Target, DUF1508 domain-containing protein from Streptomyces: MTVTKDVDGADGGERPDTSGARCRIDVDADGAYSWRVVAQNGRVVAVSARPYGEYGHCRSAFETLCRDHAELAGAVQHTAGGNGWMWLLRDAAGGVVAVSARPYERHSTCRAAWQRFRALLTDMVEVTGSCP

Starting antibody Fv, heavy and light chains, each numbered sequentially: VH: DVQLQESGPSLVKPSQTLSLTCSVTGDSITNRSWSWIRKFPGNRLEYMGYVGITGRSFYNPSLKSRISITRDTSKNQYYLDLNSVTTEDTATYYCANLSFNYWGQGTLVTVSA VL: DIVLTQSPATLSVTPGNSVSLSCRASQSVYQQLHWYQQKSHESPRLLIKYATTRMSGIPSRFSGSGSGTDFTLSINSVETEDFGMYFCQQVSLYGATFGGGTKLEIK

Backbone model:
Amino acid sequence: MTVTKDVDGADGGERPDTSGARCRIDVDADGAYSWRVVAQNGRVVAVSARPYGEYGHCRSAFETLCRDHAELAGAVQHTAGGNGWMWLLRDAAGGVVAVSARPYERHSTCRAAWQRFRALLTDMVEVTGSCP
Amino acid sequence: DVQLQESGPSLVKPSQTLSLTCSVTGDSITNRSWSWIRKFPGNRLEYMGYVGITGRSFYNPSLKSRISITRDTSKNQYYLDLNSVTTEDTATYYCANLSFNYWGQGTLVTVSA
Amino acid sequence: DIVLTQSPATLSVTPGNSVSLSCRASQSVYQQLHWYQQKSHESPRLLIKYATTRMSGIPSRFSGSGSGTDFTLSINSVETEDFGMYFCQQVSLYGATFGGGTKLEIK
Repeated sequence: MTVTKDVDGADGGERPDTSGARCRIDVDADGAYSWRVVAQNGRVVAVSARPYGEYGHCRSAFETLCRDHAELAGAVQHTAGGNGWMWLLRDAAGGVVAVSARPYERHSTCRAAWQRFRALLTDMVEVTGSCP
Repeated sequence: DVQLQESGPSLVKPSQTLSLTCSVTGDSITNRSWSWIRKFPGNRLEYMGYVGITGRSFYNPSLKSRISITRDTSKNQYYLDLNSVTTEDTATYYCANLSFNYWGQGTLVTVSA
Repeated sequence: DIVLTQSPATLSVTPGNSVSLSCRASQSVYQQLHWYQQKSHESPRLLIKYATTRMSGIPSRFSGSGSGTDFTLSINSVETEDFGMYFCQQVSLYGATFGGGTKLEIK
């Protein structure tokens, strides 16, 4: 259902439903770079599974994920502490490249979160964060 | 195994719309993002754009006013529409997934009066 | 816009010899570069993904190297089936750009 006439003058900056998520790249005190995906509501939904030694490698790893996530194996598994579920994505070599930022109480909720994350990756995700 | 096949006219007149179909087998079209690429005479390749998993499309800026890439999930197909063609749009058109590991065979489209 | 310059435009080689094909980017693309082979009347064949990762089914005589702006596709002991066009491609978050190609032909 479209709302056409009543919103003509109200909207200044339209974004697609899945747009507005952003990738934040940060460096820690040891010089290790990592990325995280922050949803439009400010929640962190996914993080890089490993550190990177350079900003450009971290950024390229995230861009690779955005282009290739459909070719990666996804899994939903119990957390190490056993009190929840987490999703992870593996590359063709079996290495984990991305994980959910938090545990979920239910397997079904975790699986749905994984699928929503993949949809975010398809859309225009802005990359922000520390400069090299 | 994922397979892609282009179909559509081989001859289009200037000012008309070029419309091509890519039929996908071996997976649901909703599981991936799907691209169009073209190769001009003289071996120059141009990326045209893609339709994403959510059904949103992204286009090469040089084509943005003329191009539409859409999909029909019930037919497991996605489409290229290129408006207002000229002879400069003569090329072999390819469908491929966004990761570029699956390609169609290509279809030559000639734009001629 | 990123420009990819491939050199040489044509490379003549006797089968059995080794060759290197160059792709230079106008700005850093990190590792975001692919290599393709295309023979007459065929679709492009992805050889190397992300500068160095050889695709399944691609012979080990093909290898990729480089990062940033300077990339090389190497073919050790060229075979007659290797003649054809070779393209590099940079990929970005929402798009891609191809180089102009190198024709590998029999000497």

Every structure, contact and change in binding described here is a computed prediction, not a measurement.

## Trial 1

Does the heavy-chain F58H + N97H + F100Q variant show enhanced affinity over the starting design?

Result: No, diminished; predicted binding is far worse, and the starting design stays. In CDR-H2, heavy-chain F58 lies against target D123 and M124. In CDR-H3, heavy-chain N97 hydrogen-bonds to target E71, while F100 only just reaches target R67. The model finds no reliable placement for the variant, so its new contacts can't be read. A likely factor is that histidine and glutamine are more polar than phenylalanine and give up nonpolar surface, but the three substitutions can't be separated.

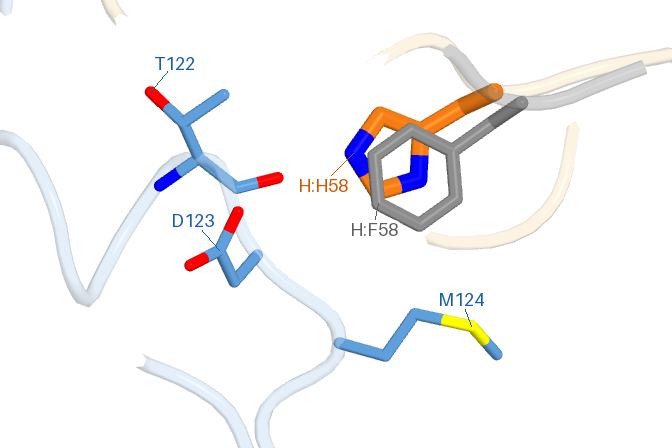
Heavy-chain F58H near target T122, D123 and M124, with the variant laid onto the earlier design's pose: old side chain gray, new one orange, target residues blue. In every panel, a dashed line is a polar contact in that particular model; the discussion ignores those that don't recur across predictions.

## Trial 2

Should heavy-chain R56K + S99A go into the affinity-maturation round?

Result: No; the pair is predicted to undermine binding, a plain loss though not an extreme one. Heavy-chain R56, in CDR-H2, forms a salt bridge with target D123 and rests on P16. Heavy-chain S99, in CDR-H3, hydrogen-bonds through its side chain to the backbone of target R67 and to D68. Lysine keeps the positive charge, but alanine has no hydroxyl, so the S99 side-chain bonds cannot form. That may contribute, although the variant's pose is too uncertain to confirm it. The starting design remains the reference.

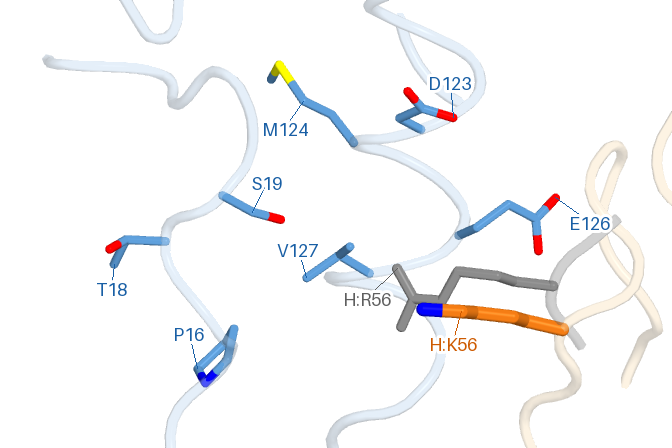
Heavy-chain R56K, with target P16, D123, M124 and E126 among the residues drawn.

## Trial 3

I'm tempted to drop heavy-chain G52A + light-chain Y30F + S92G from the panel. Would that mean missing a better binder?

Result: No, drop it; predicted binding declines sharply, and the starting design is kept. Heavy-chain G52, in CDR-H2, sits at the edge of target T122. Light-chain Y30, in CDR-L1, covers target G56, and light-chain S92, in CDR-L3, uses its backbone to hydrogen-bond to R67. Phenylalanine keeps the aromatic ring, and glycine still has a backbone to offer. The old contacts therefore don't explain so large a loss, and the variant yields no dependable pose to consult.

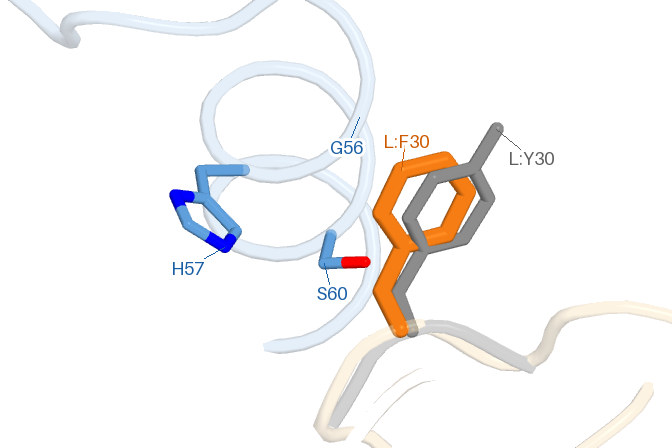
Light-chain Y30F near target G56, H57 and S60, with the variant laid onto the earlier design's pose.

## Trial 4

Does the heavy-chain I53L + L98F variant show enhanced affinity over the best design so far?

Result: Yes, enhanced; the model predicts clearly better binding, and both substitutions are carried forward. In CDR-H2, heavy-chain I53 touches only target H69, whereas L53 also reaches R118 and T122 and adds a backbone hydrogen bond to T122. In CDR-H3, F98 keeps L98's contacts with R67, including the backbone hydrogen bond. The pose shifts: heavy-chain F100 now packs against R67, while light-chain Y94 loses its bond to the backbone of D123. Broader nonpolar and aromatic contact probably helps, though the two substitutions share the credit.

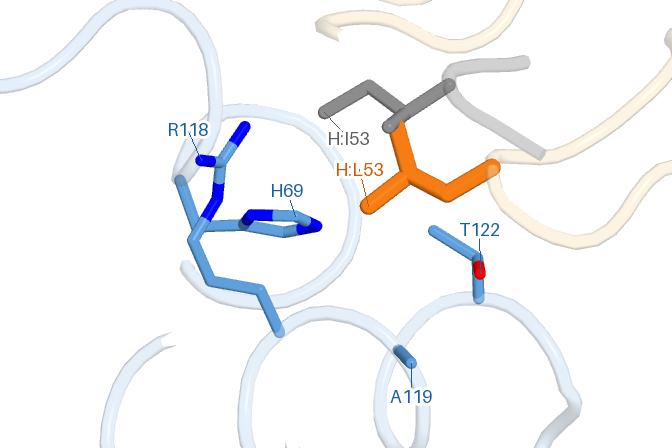
Heavy-chain I53L near target H69, R118, A119 and T122.

## Trial 5

Should heavy-chain T30Y + light-chain L93R go into the affinity-maturation round?

Result: No; it is predicted to undermine binding severely, so the L53 and F98 design stays. Heavy-chain residue 30, in CDR-H1, has no steady target contact as either threonine or tyrosine. Light-chain L93, in CDR-L3, packs against target E63 and C66, and arginine loses that contact. The pose also moves, costing light-chain S92 its backbone hydrogen bond to R67. One possible reason is that a positive charge is unwelcome close to target R67, even with E63 nearby.

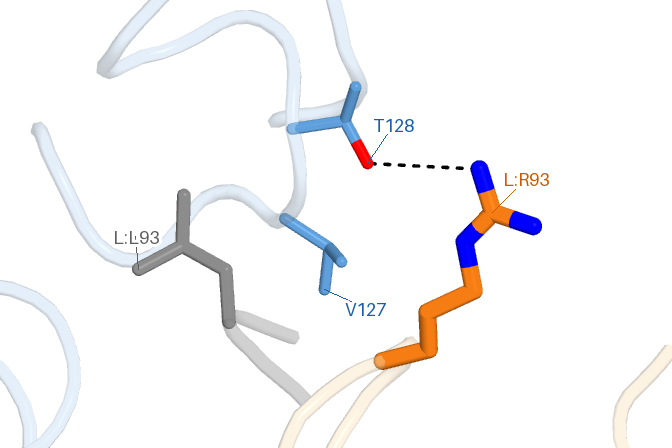
Light-chain L93R with target V127 and T128, the old binder laid onto the new pose.

## Trial 6

I'm tempted to drop heavy-chain Y59W + light-chain K49R from the panel. Would that mean missing a better binder?

Result: No, drop it; predicted binding falls far below the best design so far, which is unchanged. Heavy-chain Y59, in CDR-H2, makes only marginal contact with target G12 and G13. Light-chain K49, a framework residue, forms a salt bridge with target D68. Arginine preserves the positive charge, and tryptophan is aromatic like tyrosine, so simple chemistry doesn't account for the loss. Nor does the modelled pose, which is too uncertain to interpret.

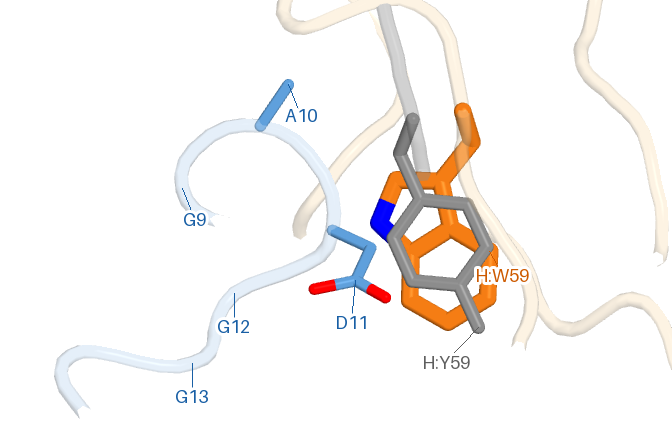
Heavy-chain Y59W, with target D11, G12 and G13 among the residues drawn.

## Trial 7

Does the heavy-chain T54H + light-chain Y30S + Q32N variant show enhanced affinity over the best design so far?

Result: No, diminished; the predicted loss is large and nothing is carried forward. Heavy-chain T54, in CDR-H2, packs on target A119 and hydrogen-bonds to D123. In CDR-L1, light-chain Y30 covers G56, while Q32 packs on S60 and hydrogen-bonds to T64. All three contacts are put at risk together, and the variant has no trustworthy pose. Serine lacks the aromatic ring that tyrosine lays over G56, which may be part of the cost.

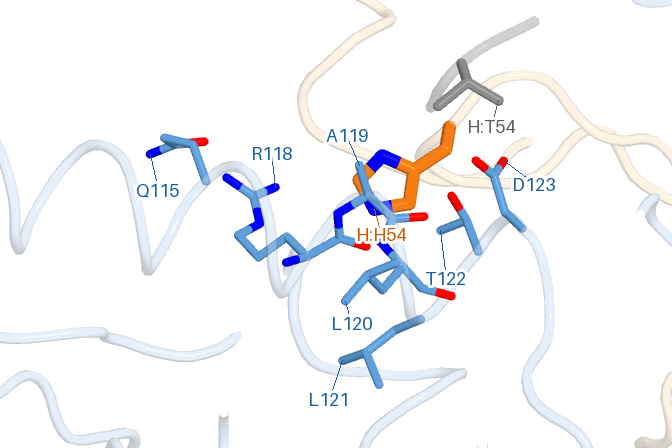
Heavy-chain T54H, with target R118, A119, T122 and D123 among the residues drawn, the variant laid onto the earlier design's pose.

## Trial 8

Should heavy-chain S33G + L53Y + light-chain Y94L go into the affinity-maturation round?

Result: Optional; predicted binding seems unaffected, and the best design so far stays as it is. Heavy-chain S33, in CDR-H1, gives up a marginal contact with target T122. In CDR-H2, Y53 keeps contact with H69 and T122 but loses R118; it gains hydrogen bonds to the backbone of R67 and, through its own backbone, to E126. In CDR-L3, light-chain residue 94 moves from M124 to G129 as the pose shifts. These gains and losses may roughly cancel.

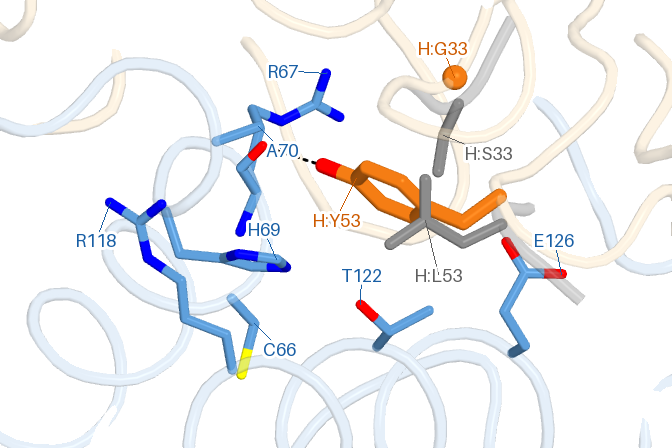
Heavy-chain L53Y and S33G, with target R67, H69, R118, T122 and E126 among the residues drawn.

## Trial 9

I'm tempted to drop heavy-chain T54A + F98L from the panel. Would that mean missing a better binder?

Result: No, drop it; binding is predicted to decline steeply, so T54 and F98 both stay. In CDR-H2, heavy-chain T54 hydrogen-bonds to target D123 and packs on A119. In CDR-H3, F98 packs on R67 and holds it with a backbone hydrogen bond. Alanine cannot replace the hydroxyl of T54, a plausible source of loss. Returning residue 98 to leucine also removes an aromatic ring, and without a confident pose the two effects can't be divided.

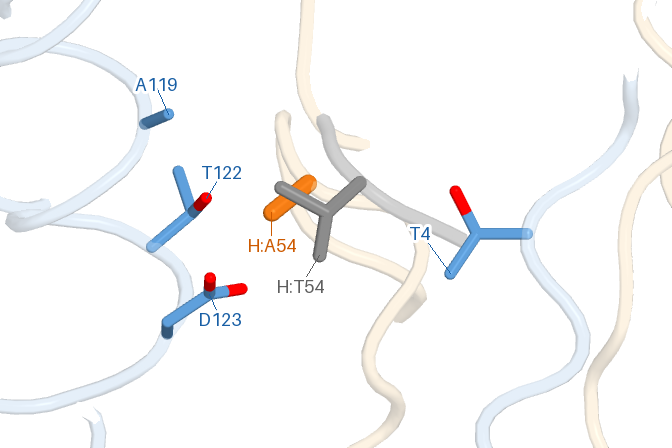
Heavy-chain T54A near target T4, A119, T122 and D123, with the variant laid onto the earlier design's pose.

## Trial 10

Does the heavy-chain N31Q + light-chain Q32D variant show enhanced affinity over the best design so far?

Result: No, diminished; predicted binding is much weaker, and the best design so far stands. Heavy-chain N31, in CDR-H1, hydrogen-bonds to target R118 through its backbone. Light-chain Q32, in CDR-L1, packs on S60 and hydrogen-bonds to T64. Aspartate is shorter than glutamine, as is the asparagine tried earlier, so reach may matter here. The variant's placement is too unsure to test that idea, and N31Q may share the blame.

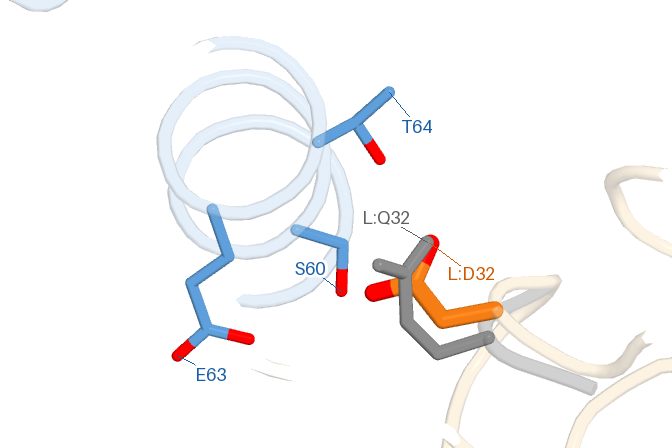
Light-chain Q32D near target S60, E63 and T64, with the variant laid onto the earlier design's pose.

## Trial 11

Should heavy-chain T54S + light-chain V29I + L93Q go into the affinity-maturation round?

Result: Yes; it seems to boost binding, with a clear predicted gain, and all three substitutions are carried forward. In CDR-H2, S54 loses T54's steady contacts with target A119 and D123. In CDR-L1, light-chain residue 29 touches nothing steadily before or after. In CDR-L3, Q93 exchanges L93's packing on E63 and C66 for a backbone hydrogen bond to E63. The pose shifts, bringing light-chain Y30 onto R59 and Y94 onto C66; V91 gains a backbone hydrogen bond to R67 as S92 loses one. The new light-chain contacts may outweigh the losses, but no single substitution can be credited.

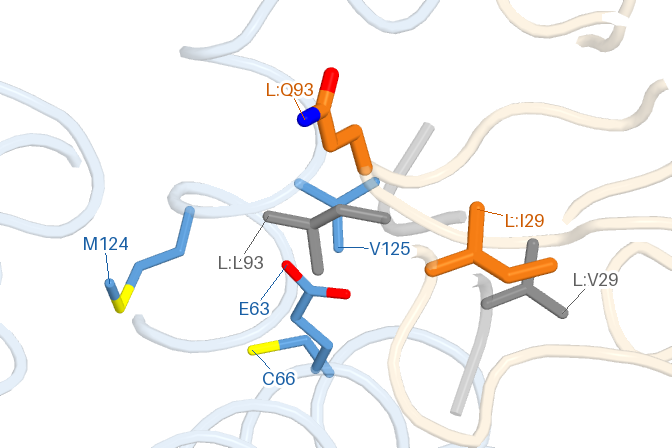
Light-chain L93Q and V29I near target E63, C66, M124 and V125.

## Trial 12

I'm tempted to drop heavy-chain Y50F + light-chain Y30F + Y94W from the panel. Would that mean missing a better binder?

Result: No, drop it; predicted binding declines greatly, and the best design so far is retained. In CDR-H2, F50 gains packing on target V125. In CDR-L1, F30 trades R59 for H57 while staying on G56. In CDR-L3, W94 keeps C66 and V125 and adds E63 and T128. Light-chain V91, however, loses its backbone hydrogen bond to R67. More packing accompanies a worse prediction, so the contacts leave most of this result unexplained.

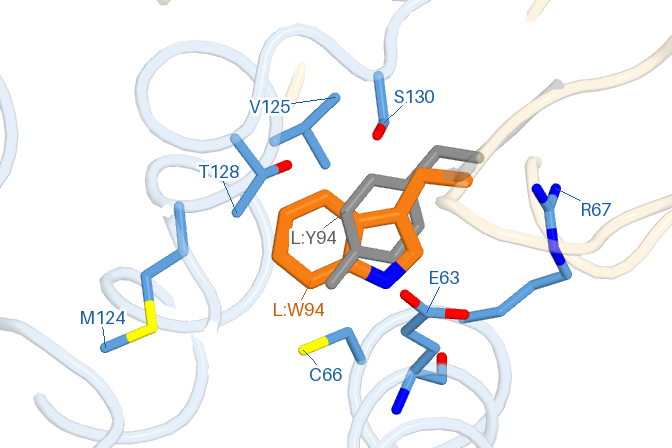
Light-chain Y94W, with target E63, C66, V125 and T128 among the residues drawn.

## Trial 13

Does the heavy-chain S33G + light-chain Q31N variant show enhanced affinity over the best design so far?

Result: Yes, enhanced; predicted binding is clearly better, and both substitutions are carried forward. Neither works by direct contact: heavy-chain residue 33, in CDR-H1, has no steady one, and light-chain residue 31, in CDR-L1, only grazes target S60 before and after. The changes appear around them. Heavy-chain Y50 and F98 now pack on T122, and light-chain Y30 packs on S60, while Q32 leaves S60. Added aromatic packing may explain the gain, though how these substitutions bring it about is unclear.

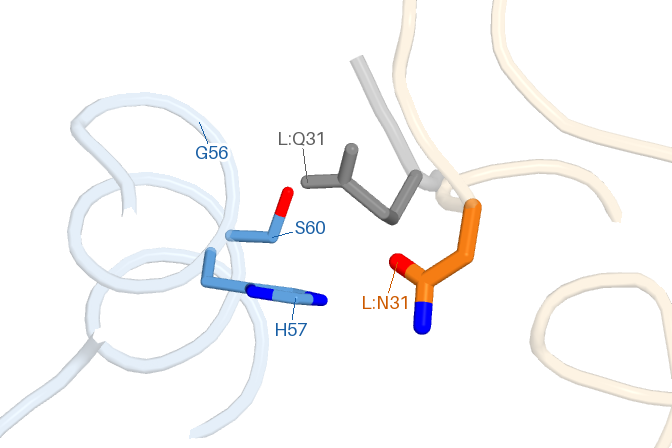
Light-chain Q31N near target G56, H57 and S60.

## Trial 14

Should heavy-chain Y50K + light-chain V91E go into the affinity-maturation round?

Result: No; it is predicted to undermine binding badly, and the best design so far stays. Heavy-chain Y50, in CDR-H2, packs on target T122 and hydrogen-bonds to its backbone. Light-chain V91, in CDR-L3, packs on R67 and adds a backbone hydrogen bond. Glutamate's charge might be expected to suit R67, so charge alone doesn't explain the loss. Replacing an aromatic and a nonpolar side chain with charged ones may cost packing, but the variant has no settled pose to show it.

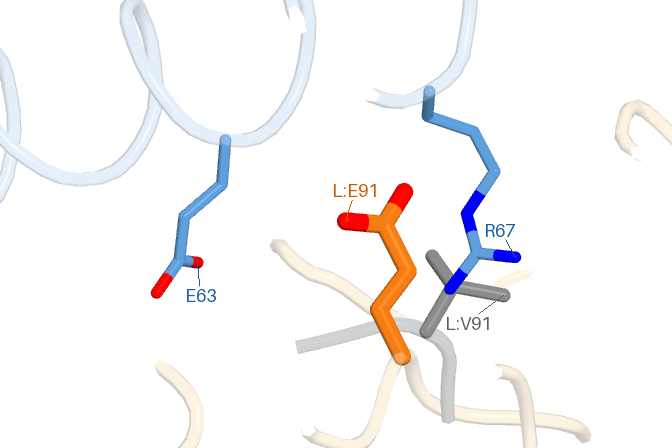
Light-chain V91E near target E63 and R67, with the variant laid onto the earlier design's pose.

## What this target wants from a binder

The overall best is the design from Trial 13, predicted to bind far better than the start. It carries heavy-chain S33G, I53L, T54S and L98F, and light-chain V29I, Q31N and L93Q.

Final design: VH: DVQLQESGPSLVKPSQTLSLTCSVTGDSITNRGWSWIRKFPGNRLEYMGYVGLSGRSFYNPSLKSRISITRDTSKNQYYLDLNSVTTEDTATYYCANFSFNYWGQGTLVTVSA VL: DIVLTQSPATLSVTPGNSVSLSCRASQSIYNQLHWYQQKSHESPRLLIKYATTRMSGIPSRFSGSGSGTDFTLSINSVETEDFGMYFCQQVSQYGATFGGGTKLEIK

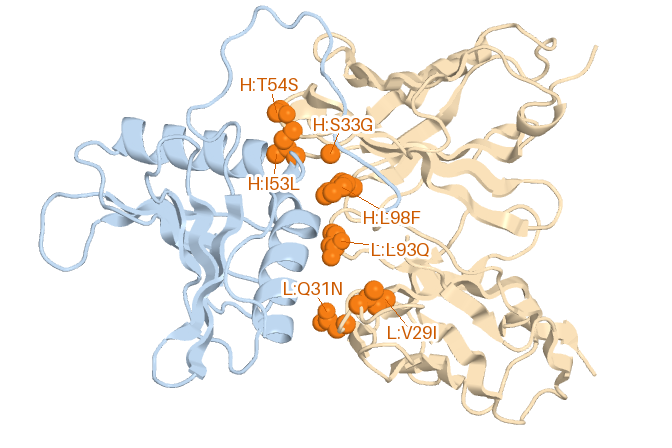
The whole final complex, target pale blue and binder pale orange, with side chains that differ from the start as orange spheres.

The predictions favor a binder that grips target R67 and T122 from both chains. On the heavy chain, they favor tyrosine at 50, a nonpolar side chain such as leucine at 53, and phenylalanine at 98. Position 54 seems to want a small hydroxyl side chain: serine is in the final design, where it hydrogen-bonds to D123, while alanine and histidine appear only in losing variants. R32, which pairs with target E71, is untested but worth keeping.

On the light chain, they favor tyrosine at 30, glutamine at 32 to reach T64, and valine at 91 against R67. Position 93 accepts leucine or glutamine, but arginine there accompanies a large loss. Position 94 is less clear: leucine appears in a neutral variant, tryptophan in a much worse one.

What to avoid, then, is charge at light-chain 91 and 93 or heavy-chain 50, and shortened side chains at light-chain 32. Every variant combined substitutions, so these are leanings rather than isolated effects. Extra contacts alone are also a poor guide, since a variant can gain packing and still be predicted to bind worse.